# A nanobody against nucleoid-associated protein ENM58_09580

The target is nucleoid-associated protein ENM58_09580 from an Armatimonadota bacterium, possibly just one domain of it: MRSLLQQLLMRKALHLQERIAELQKELEQTKVEGTAGGGVVKVIASASGEILEVKISKELLKPEELELLEDLVLVAVRDALAKAQEASASKWQTMLSELGIPTDLLFGGSPR

The starting nanobody, numbered sequentially rather than by an antibody scheme: QVQLVESGGGLVQAGGSLRLSCAASGFTLSNSLMYWYRQAPGKEREWVAAIISLRNKLRYADSVKGRFTISRDNAKNTVYLQMNSLKPEDTAVYYCNVDDILPSGRIIDYWGQGTQVTVSA

Computed backbone of the complex, before any changes:
Amino acid sequence: MRSLLQQLLMRKALHLQERIAELQKELEQTKVEGTAGGGVVKVIASASGEILEVKISKELLKPEELELLEDLVLVAVRDALAKAQEASASKWQTMLSELGIPTDLLFGGSPR
Amino acid sequence: QVQLVESGGGLVQAGGSLRLSCAASGFTLSNSLMYWYRQAPGKEREWVAAIISLRNKLRYADSVKGRFTISRDNAKNTVYLQMNSLKPEDTAVYYCNVDDILPSGRIIDYWGQGTQVTVSA
């Protein structure tokens, strides 16, 4: 027979696991956009860190400029991933705060 | 307030030279990526020159290689486009575009208002 304390801790653990699963789904559905070269390249990512789409404007860049395009894609991907990280951190902090978990101790003030 | 202001355009005869300036205020250019674009009447905006990455990698469109030089002066917070051996085909409004890279890797993109360059035959 499990103690009442063990049953309470199990119930709390299952609730946390459910909230984490819900948050991970929300992150997958949250999209951010990175850009470079004044919008010549746009990269769509999820807040979960998945690169979903790369859009390149042929009107602003000639095909013979491959090295420039490679550099712009790199910059746009970095921008998209930085924005995804910001969105993820914000949502994690909100979820932990709603559960009463001190977020400043977990993140140590390092973002900023 | 953040602003990019182009200057140095004007009317010049074919074979002549101009130097365009793009002065930034409200942020610093030291770690920015810098571009010059141009747009002729009735045409799409096209890329001309760039300073890419912290290594000061310079890139030019084929139509201007050997004639145009991009540079920056961090002390004056200004980017330049030296245009030599100008042709009537270079007639356009020239725009400065800057990607300011934040420590996170995030980009903030700025555009100037443009400066007119007219090259007469």

Every structure and every shift in binding here is a computer prediction, not a measurement.

## Step 1: Gly105Arg and Arg106Lys

With Gly105Arg and Arg106Lys together in CDR3, the nanobody is predicted to bind far worse than the starting design. Originally, Gly105 grazes the target's helix at Arg78, Asp79 and Ala82, while Arg106 rests against the like-charged target Lys83. The variant has no reliable docked position. Extra positive charge near a basic patch may be unwelcome, but the two changes cannot be separated. The starting sequence remains the working design.

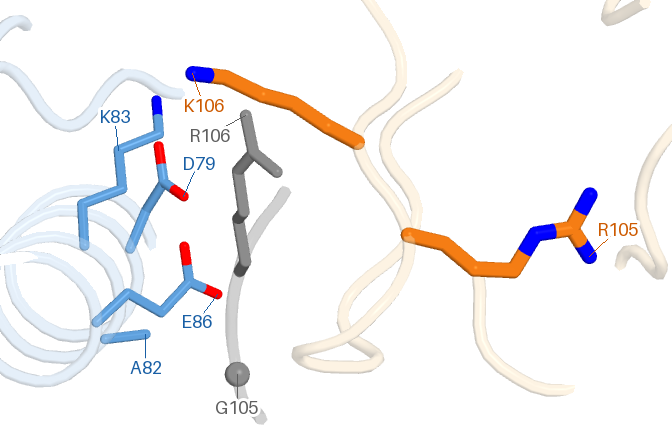
Gly105Arg and Arg106Lys, laid onto the earlier pose near target Asp79, Ala82 and Lys83, with old side chains gray, new ones orange and target residues blue. Here and below, any dashes link polar atoms that lie close in one sampled model; the discussion ignores those that don't recur across predictions.

## Step 2: Asp99Asn

Asp99Asn, also in CDR3, comes out far behind in the prediction and is dropped. Aspartate here hydrogen-bonds to the backbone of Gly37 in a target loop. Asparagine is nearly the same shape, yet the model cannot place this variant with confidence. The charged carboxylate, a strong acceptor for backbone NH groups, seems to matter.

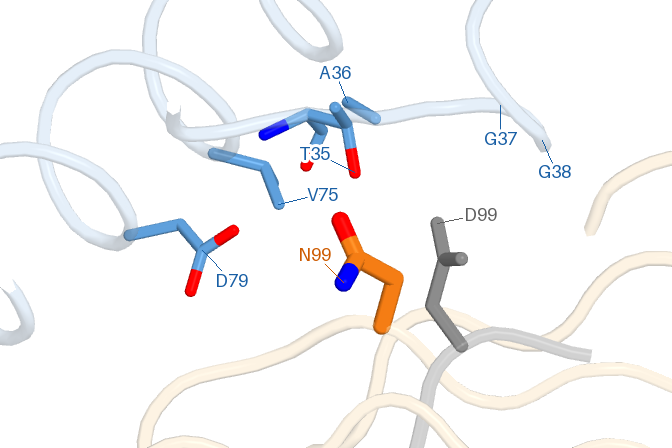
Asp99Asn beside target Ala36, Gly37 and Gly38.

## Step 3: Arg106Ala and Ile107Val

The CDR3 pair Arg106Ala and Ile107Val is superior by the score and enters the working design. Alanine removes the positive charge beside target Lys83 and only brushes Asp79 and Ala82. Valine gives up isoleucine's contact with target Val75 but keeps both the packing and the backbone hydrogen bond to Asp79. Elsewhere, binder Lys57 gains a salt bridge with target Glu67. Relief of charge repulsion is a plausible cause, though neither change is tested alone.

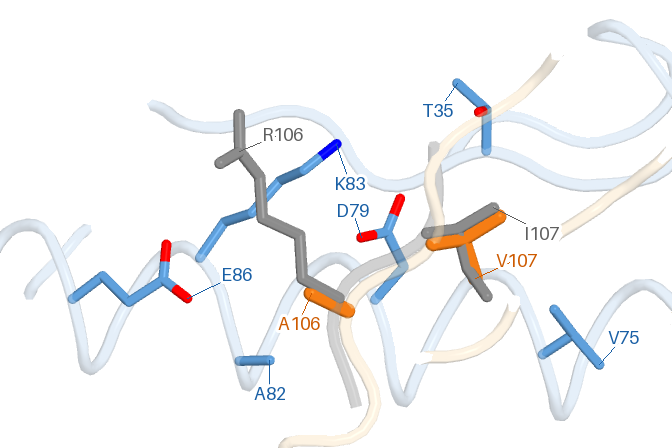
Arg106Ala and Ile107Val near target Val75, Asp79, Ala82 and Lys83.

## Step 4: Tyr35Leu

Predicted binding is stronger with Tyr35Leu in CDR1, and the change is carried forward. Tyrosine lies against target Gly37 and Leu72, whereas leucine keeps only Gly37. Binder Ile52 loses its contact with target Leu68, the new Lys57 salt bridge disappears, and binder Asp62 is no longer close to the like-charged target Glu65. A smaller side chain may let the surfaces settle more comfortably, but the contacts, mostly losses, do not clearly explain the gain.

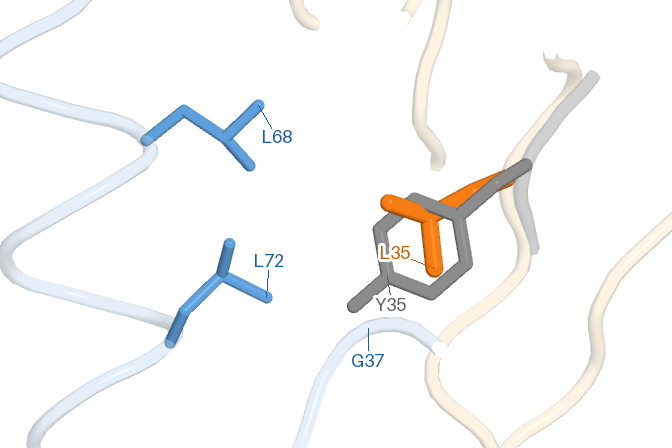
Tyr35Leu with target Gly37, Leu68 and Leu72.

## Step 5: Ser104Leu

Ser104Leu leaves the nanobody far inferior by the score. This CDR3 serine has only glancing contact with target Ala82, and with leucine no dependable pose emerges. So faint a contact cannot account for the drop, which may reflect the loop's own preference for a small, polar residue. Serine stays.

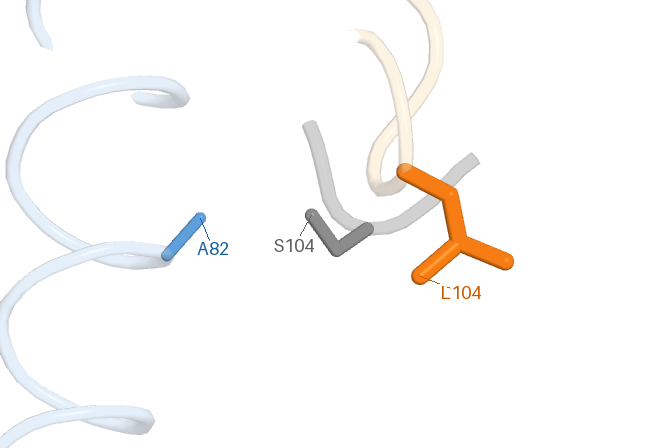
Ser104Leu, laid onto the earlier pose beside target Ala82.

## Step 6: Asn97Tyr and Asp109Arg

Combining Asn97Tyr and Asp109Arg in CDR3 gives weaker predicted binding, and neither is kept. Like asparagine, tyrosine hydrogen-bonds to the backbone of target Gly38, and it also presses on Gly37 and Gly38. Asp109 by now scarcely meets Gly38. Arginine reaches further, making a hydrogen bond to target Thr35 and a salt bridge with Asp79, but approaches the positive Lys83.

Binder Trp47 gains a hydrogen bond to target Glu65, while binder Leu35, Asp99 and Trp111 lose their packing on target Gly37, Ala36 and Gly38, respectively. The larger side chains appear to win new contacts at the expense of a close fit around the glycine loop.

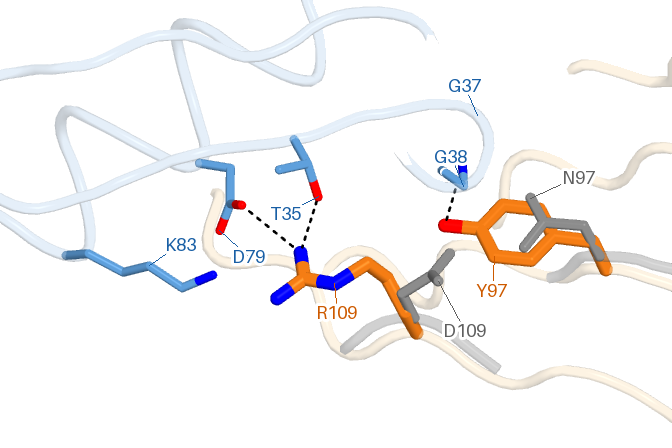
Asn97Tyr and Asp109Arg among target Thr35, Gly37, Gly38, Asp79 and Lys83.

## Step 7: Gly105Gln

Gly105Gln comes out about level in the prediction. Where glycine skims the target helix, glutamine lies against its Arg78. The position evidently has room for a long, neutral side chain, although the added contact brings no clear benefit. The working design keeps glycine.

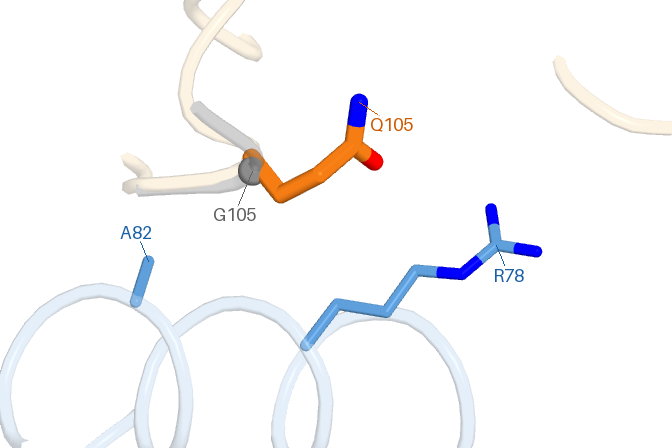
Gly105Gln next to target Arg78 and Ala82.

## Step 8: Arg55Tyr and Val107Lys

The variant carrying Arg55Tyr in CDR2 and Val107Lys in CDR3 is predicted to bind much worse and is set aside. Arg55 packs against target Asp71 and forms a salt bridge with it, while tyrosine finds no lasting partner. Lys107 still packs on target Asp79, now with a salt bridge, and hydrogen-bonds to Thr35, but valine's backbone bond to Asp79 is gone. Either change could be responsible, and the new polar contacts do not rescue the pair.

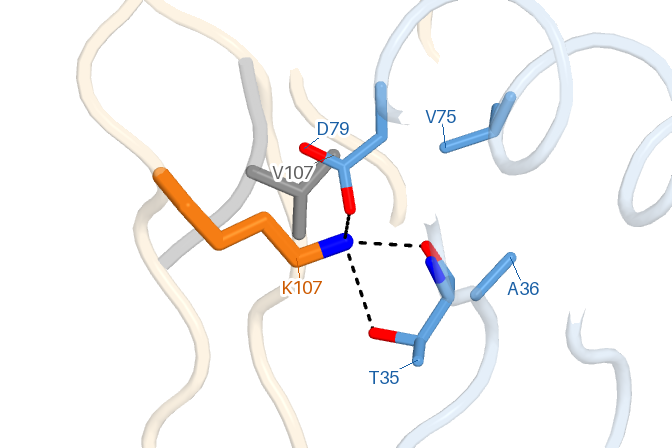
Val107Lys with target Thr35, Ala36, Val75 and Asp79.

## Step 9: Asn97Asp and Val107Leu

Asn97Asp with Val107Leu falls far behind in the prediction, so both are discarded. In the working design, Asn97 bonds to the backbone of target Gly38, and Val107 holds target Asp79 through its own backbone. The variant cannot be docked convincingly. Aspartate loses the amide's ability to donate a hydrogen bond and adds a charge near binder Asp99, while leucine lacks valine's branching close to the backbone. Which matters more is unresolved.

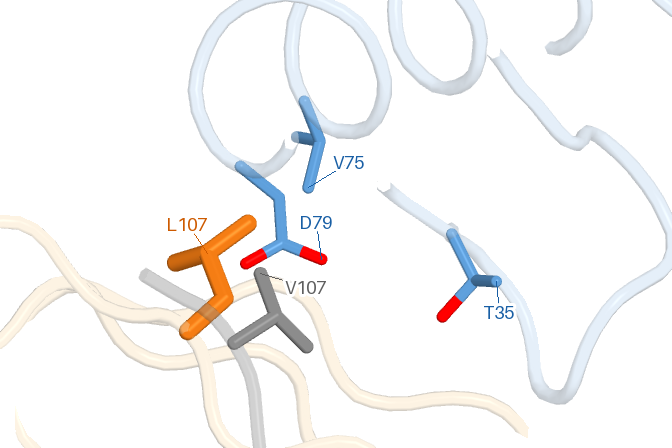
Val107Leu near target Thr35, Val75 and Asp79.

## Step 10: Gly105Val

Predicted binding is much weaker with Gly105Val, which is not adopted. Valine only brushes target Ala82 and Glu86, leaving glycine's neighbors Arg78 and Asp79, and binder Ala106 now rests on target Lys83. This suggests that the loop shifts along the helix, without the contact that glutamine makes with Arg78.

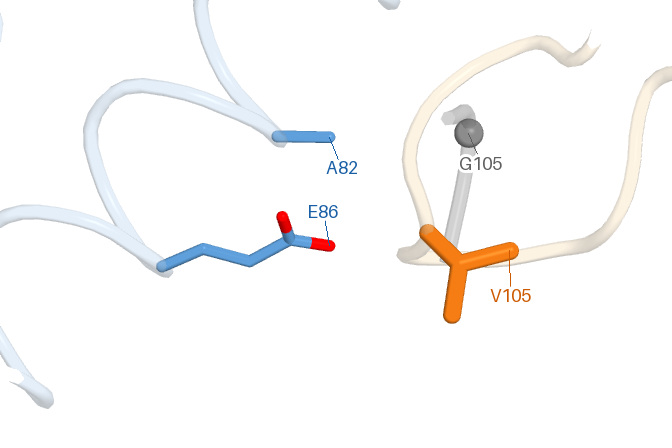
Gly105Val near target Ala82 and Glu86, with the old binder laid onto the new pose.

## Step 11: Gly105Ser

Gly105Ser is also far inferior by the score, and glycine stays. Serine retains just a faint contact with target Ala82. Bulk alone cannot be the trouble, since the larger glutamine is tolerated. Perhaps giving up glycine's flexibility carries a cost that a side chain must repay by engaging target Arg78.

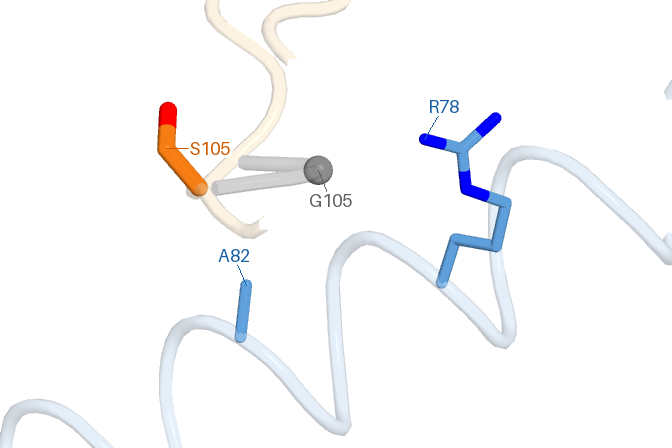
Gly105Ser beside target Arg78 and Ala82.

## Step 12: Arg55Pro

With Arg55Pro, the nanobody is predicted to bind far worse, and the change is rejected. Arginine's packing and salt bridge with target Asp71 are no longer possible, and the complex has no trustworthy pose. Proline also restricts the backbone and removes its NH group, so the damage may lie in the shape of CDR2 rather than in the missing charge.

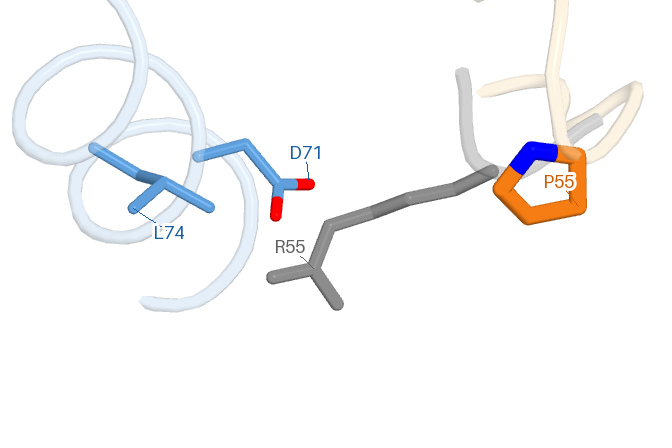
Arg55Pro, laid onto the earlier pose near target Asp71 and Leu74.

## Step 13: Asp99Glu

Asp99Glu comes out a long way behind in the prediction. Glutamate preserves aspartate's packing on target Ala36 and its hydrogen bond to the Gly37 backbone. It also packs on Gly37 and bonds to the Gly38 backbone, while binder Asn97 loses its own bond to Gly38. The longer side chain seems to displace its neighbor. Taken with Asp99Asn, this suggests that both charge and length matter, and aspartate is retained.

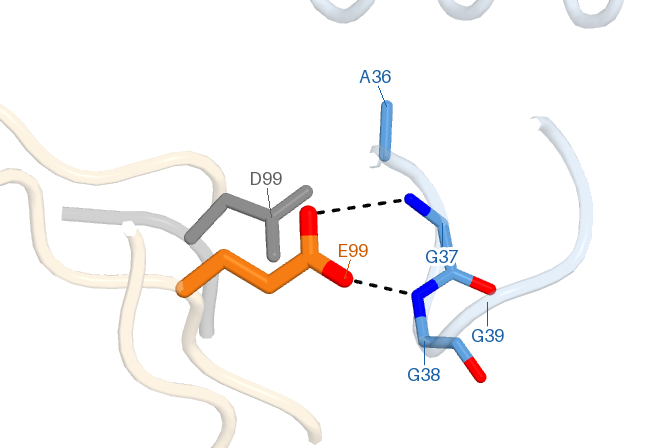
Asp99Glu against target Ala36, Gly37, Gly38 and Gly39.

## Step 14: Asp109His

Asp109His is inferior by the score and is not carried forward. In place of aspartate's slight touch on target Gly38, histidine packs on Thr35 and hydrogen-bonds to Thr35 and Asp79. Binder Tyr37 gains packing on target Gly37, but binder Asp99 loses its packing on target Ala36, as it does in the variant containing Arg109. A large residue here may disturb the neighboring grip on the loop.

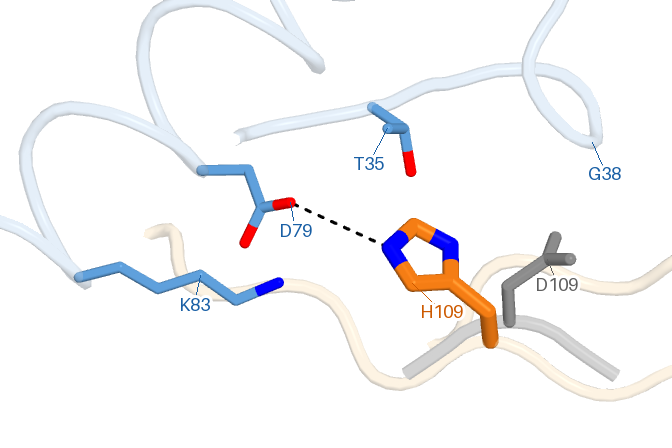
Asp109His among target Thr35, Gly38, Asp79 and Lys83.

## Step 15: Asp109Ser

Asp109Ser comes out ahead in the prediction and joins the working design. Serine, like aspartate, hardly reaches target Gly38, so no new contact explains the gain. One reading is that it removes a poorly paired negative charge, in the region of target Asp79, without adding the bulk of histidine or arginine.

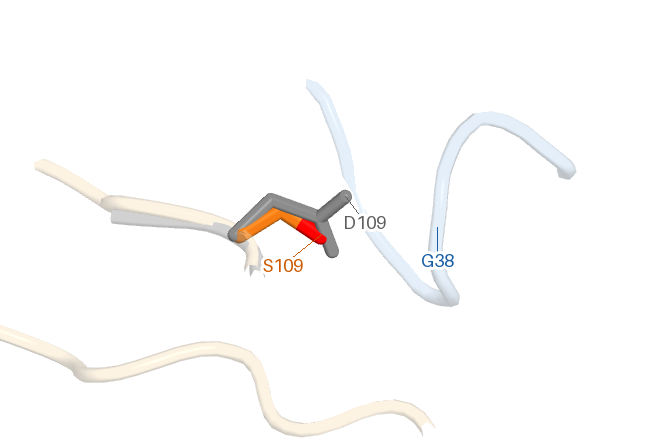
Asp109Ser beside target Gly38.

## Step 16: Ser104Thr

Predicted binding is essentially unchanged by Ser104Thr. Both residues merely graze target Ala82. Threonine keeps the hydroxyl and adds only a methyl group, which fits the idea that this position accepts small, polar residues more readily than leucine. The working design retains serine.

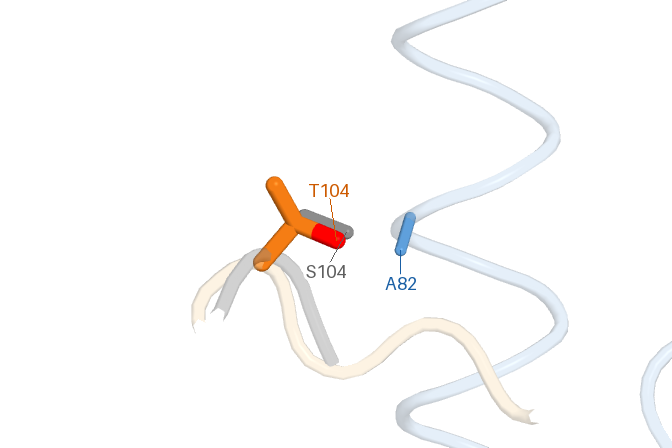
Ser104Thr beside target Ala82.

## Step 17: Arg55Thr

Arg55Thr is roughly equal by the score, and arginine stays. Threonine gives up the salt bridge and nearly all contact with target Asp71, at no evident cost. The bridge therefore looks dispensable, perhaps because binder Arg59 can also pair with Asp71. This makes backbone restriction the likelier explanation for the result with proline.

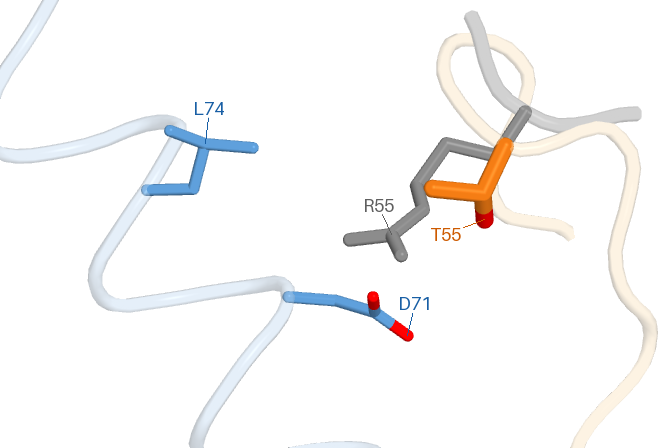
Arg55Thr near target Asp71 and Leu74.

## Step 18: Gly105Asp

With Gly105Asp, the nanobody is predicted to bind about as well as before. In the current working design, Gly105 makes a backbone-to-backbone hydrogen bond with target Asp79. Aspartate trades this for packing against target Arg78, though without a salt bridge. As with glutamine, contact with Arg78 may offset the loss of glycine. The change is not taken up.

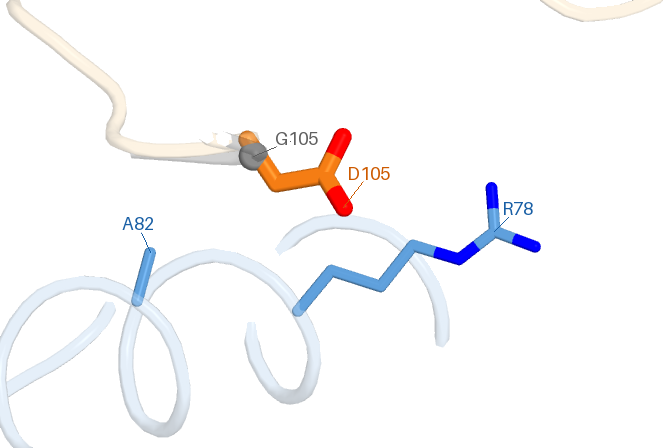
Gly105Asp next to target Arg78 and Ala82.

## Step 19: Ile52Thr

Ile52Thr in CDR2 makes little difference to predicted binding. Threonine lies against target Asp71 just as isoleucine does. Both branch close to the backbone, and that shared shape may be enough beside a charged target residue. Isoleucine is kept.

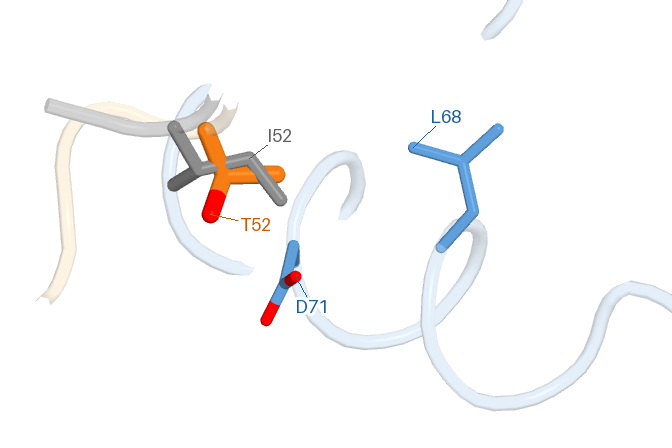
Ile52Thr with target Leu68 and Asp71.

## The final design

The best design overall carries Tyr35Leu, Arg106Ala, Ile107Val and Asp109Ser. It is predicted to bind far better than the starting nanobody, with moderate confidence in the modelled interface.

Its sequence: QVQLVESGGGLVQAGGSLRLSCAASGFTLSNSLMLWYRQAPGKEREWVAAIISLRNKLRYADSVKGRFTISRDNAKNTVYLQMNSLKPEDTAVYYCNVDDILPSGAVISYWGQGTQVTVSA

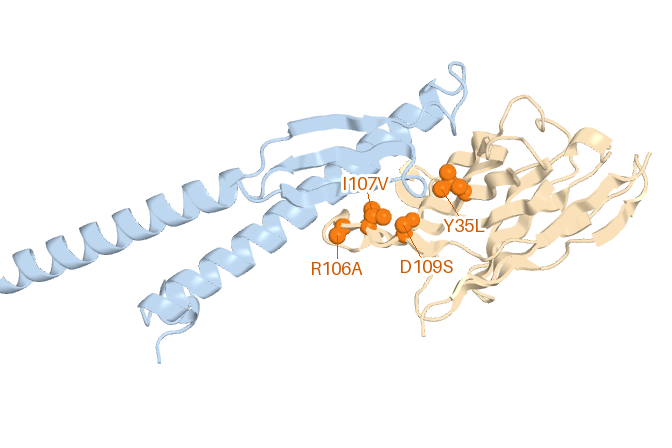
The whole final complex, with the target pale blue, the binder pale orange and the side chains that differ from the start as orange spheres.

## What this target wants from a binder

The predictions favor a precise fit around the target's Ala36, Gly37 and Gly38, where the exposed backbone offers hydrogen bonds. Binder Tyr37, Asn97 and Asp99 supply them, while Leu35 and Trp111 pack alongside. Position 99 prefers aspartate to either of its close relatives, and position 35 prefers leucine to tyrosine. Position 109 does best with a small, neutral serine. Asn97 is replaced only in paired changes, so its importance is less certain.

Along the target helix, binder Trp47 covers Leu68, Leu33 meets Leu72 and Val75, and Ile101 also rests on Val75. Binder Arg59 pairs with the acidic Glu67 and Asp71. These nonpolar and charged matches appear in the final model but are not tested individually. Nearby, threonine is tolerated at binder position 52 or 55, whereas proline at 55 is strongly disfavored.

At target Asp79, the favored design uses backbone hydrogen bonds from Gly105 and Val107, with a compact, uncharged Ala106 between them. Position 105 also accepts glutamine or aspartate, which reach target Arg78, but not serine or valine. Position 104 suits serine or threonine rather than leucine.

The predictions argue against crowding the glycine loop and, more tentatively, against positive charge near target Lys83. Every retained change makes a side chain smaller, and added hydrogen bonds or salt bridges repeatedly fail to pay when existing contacts are lost alongside them.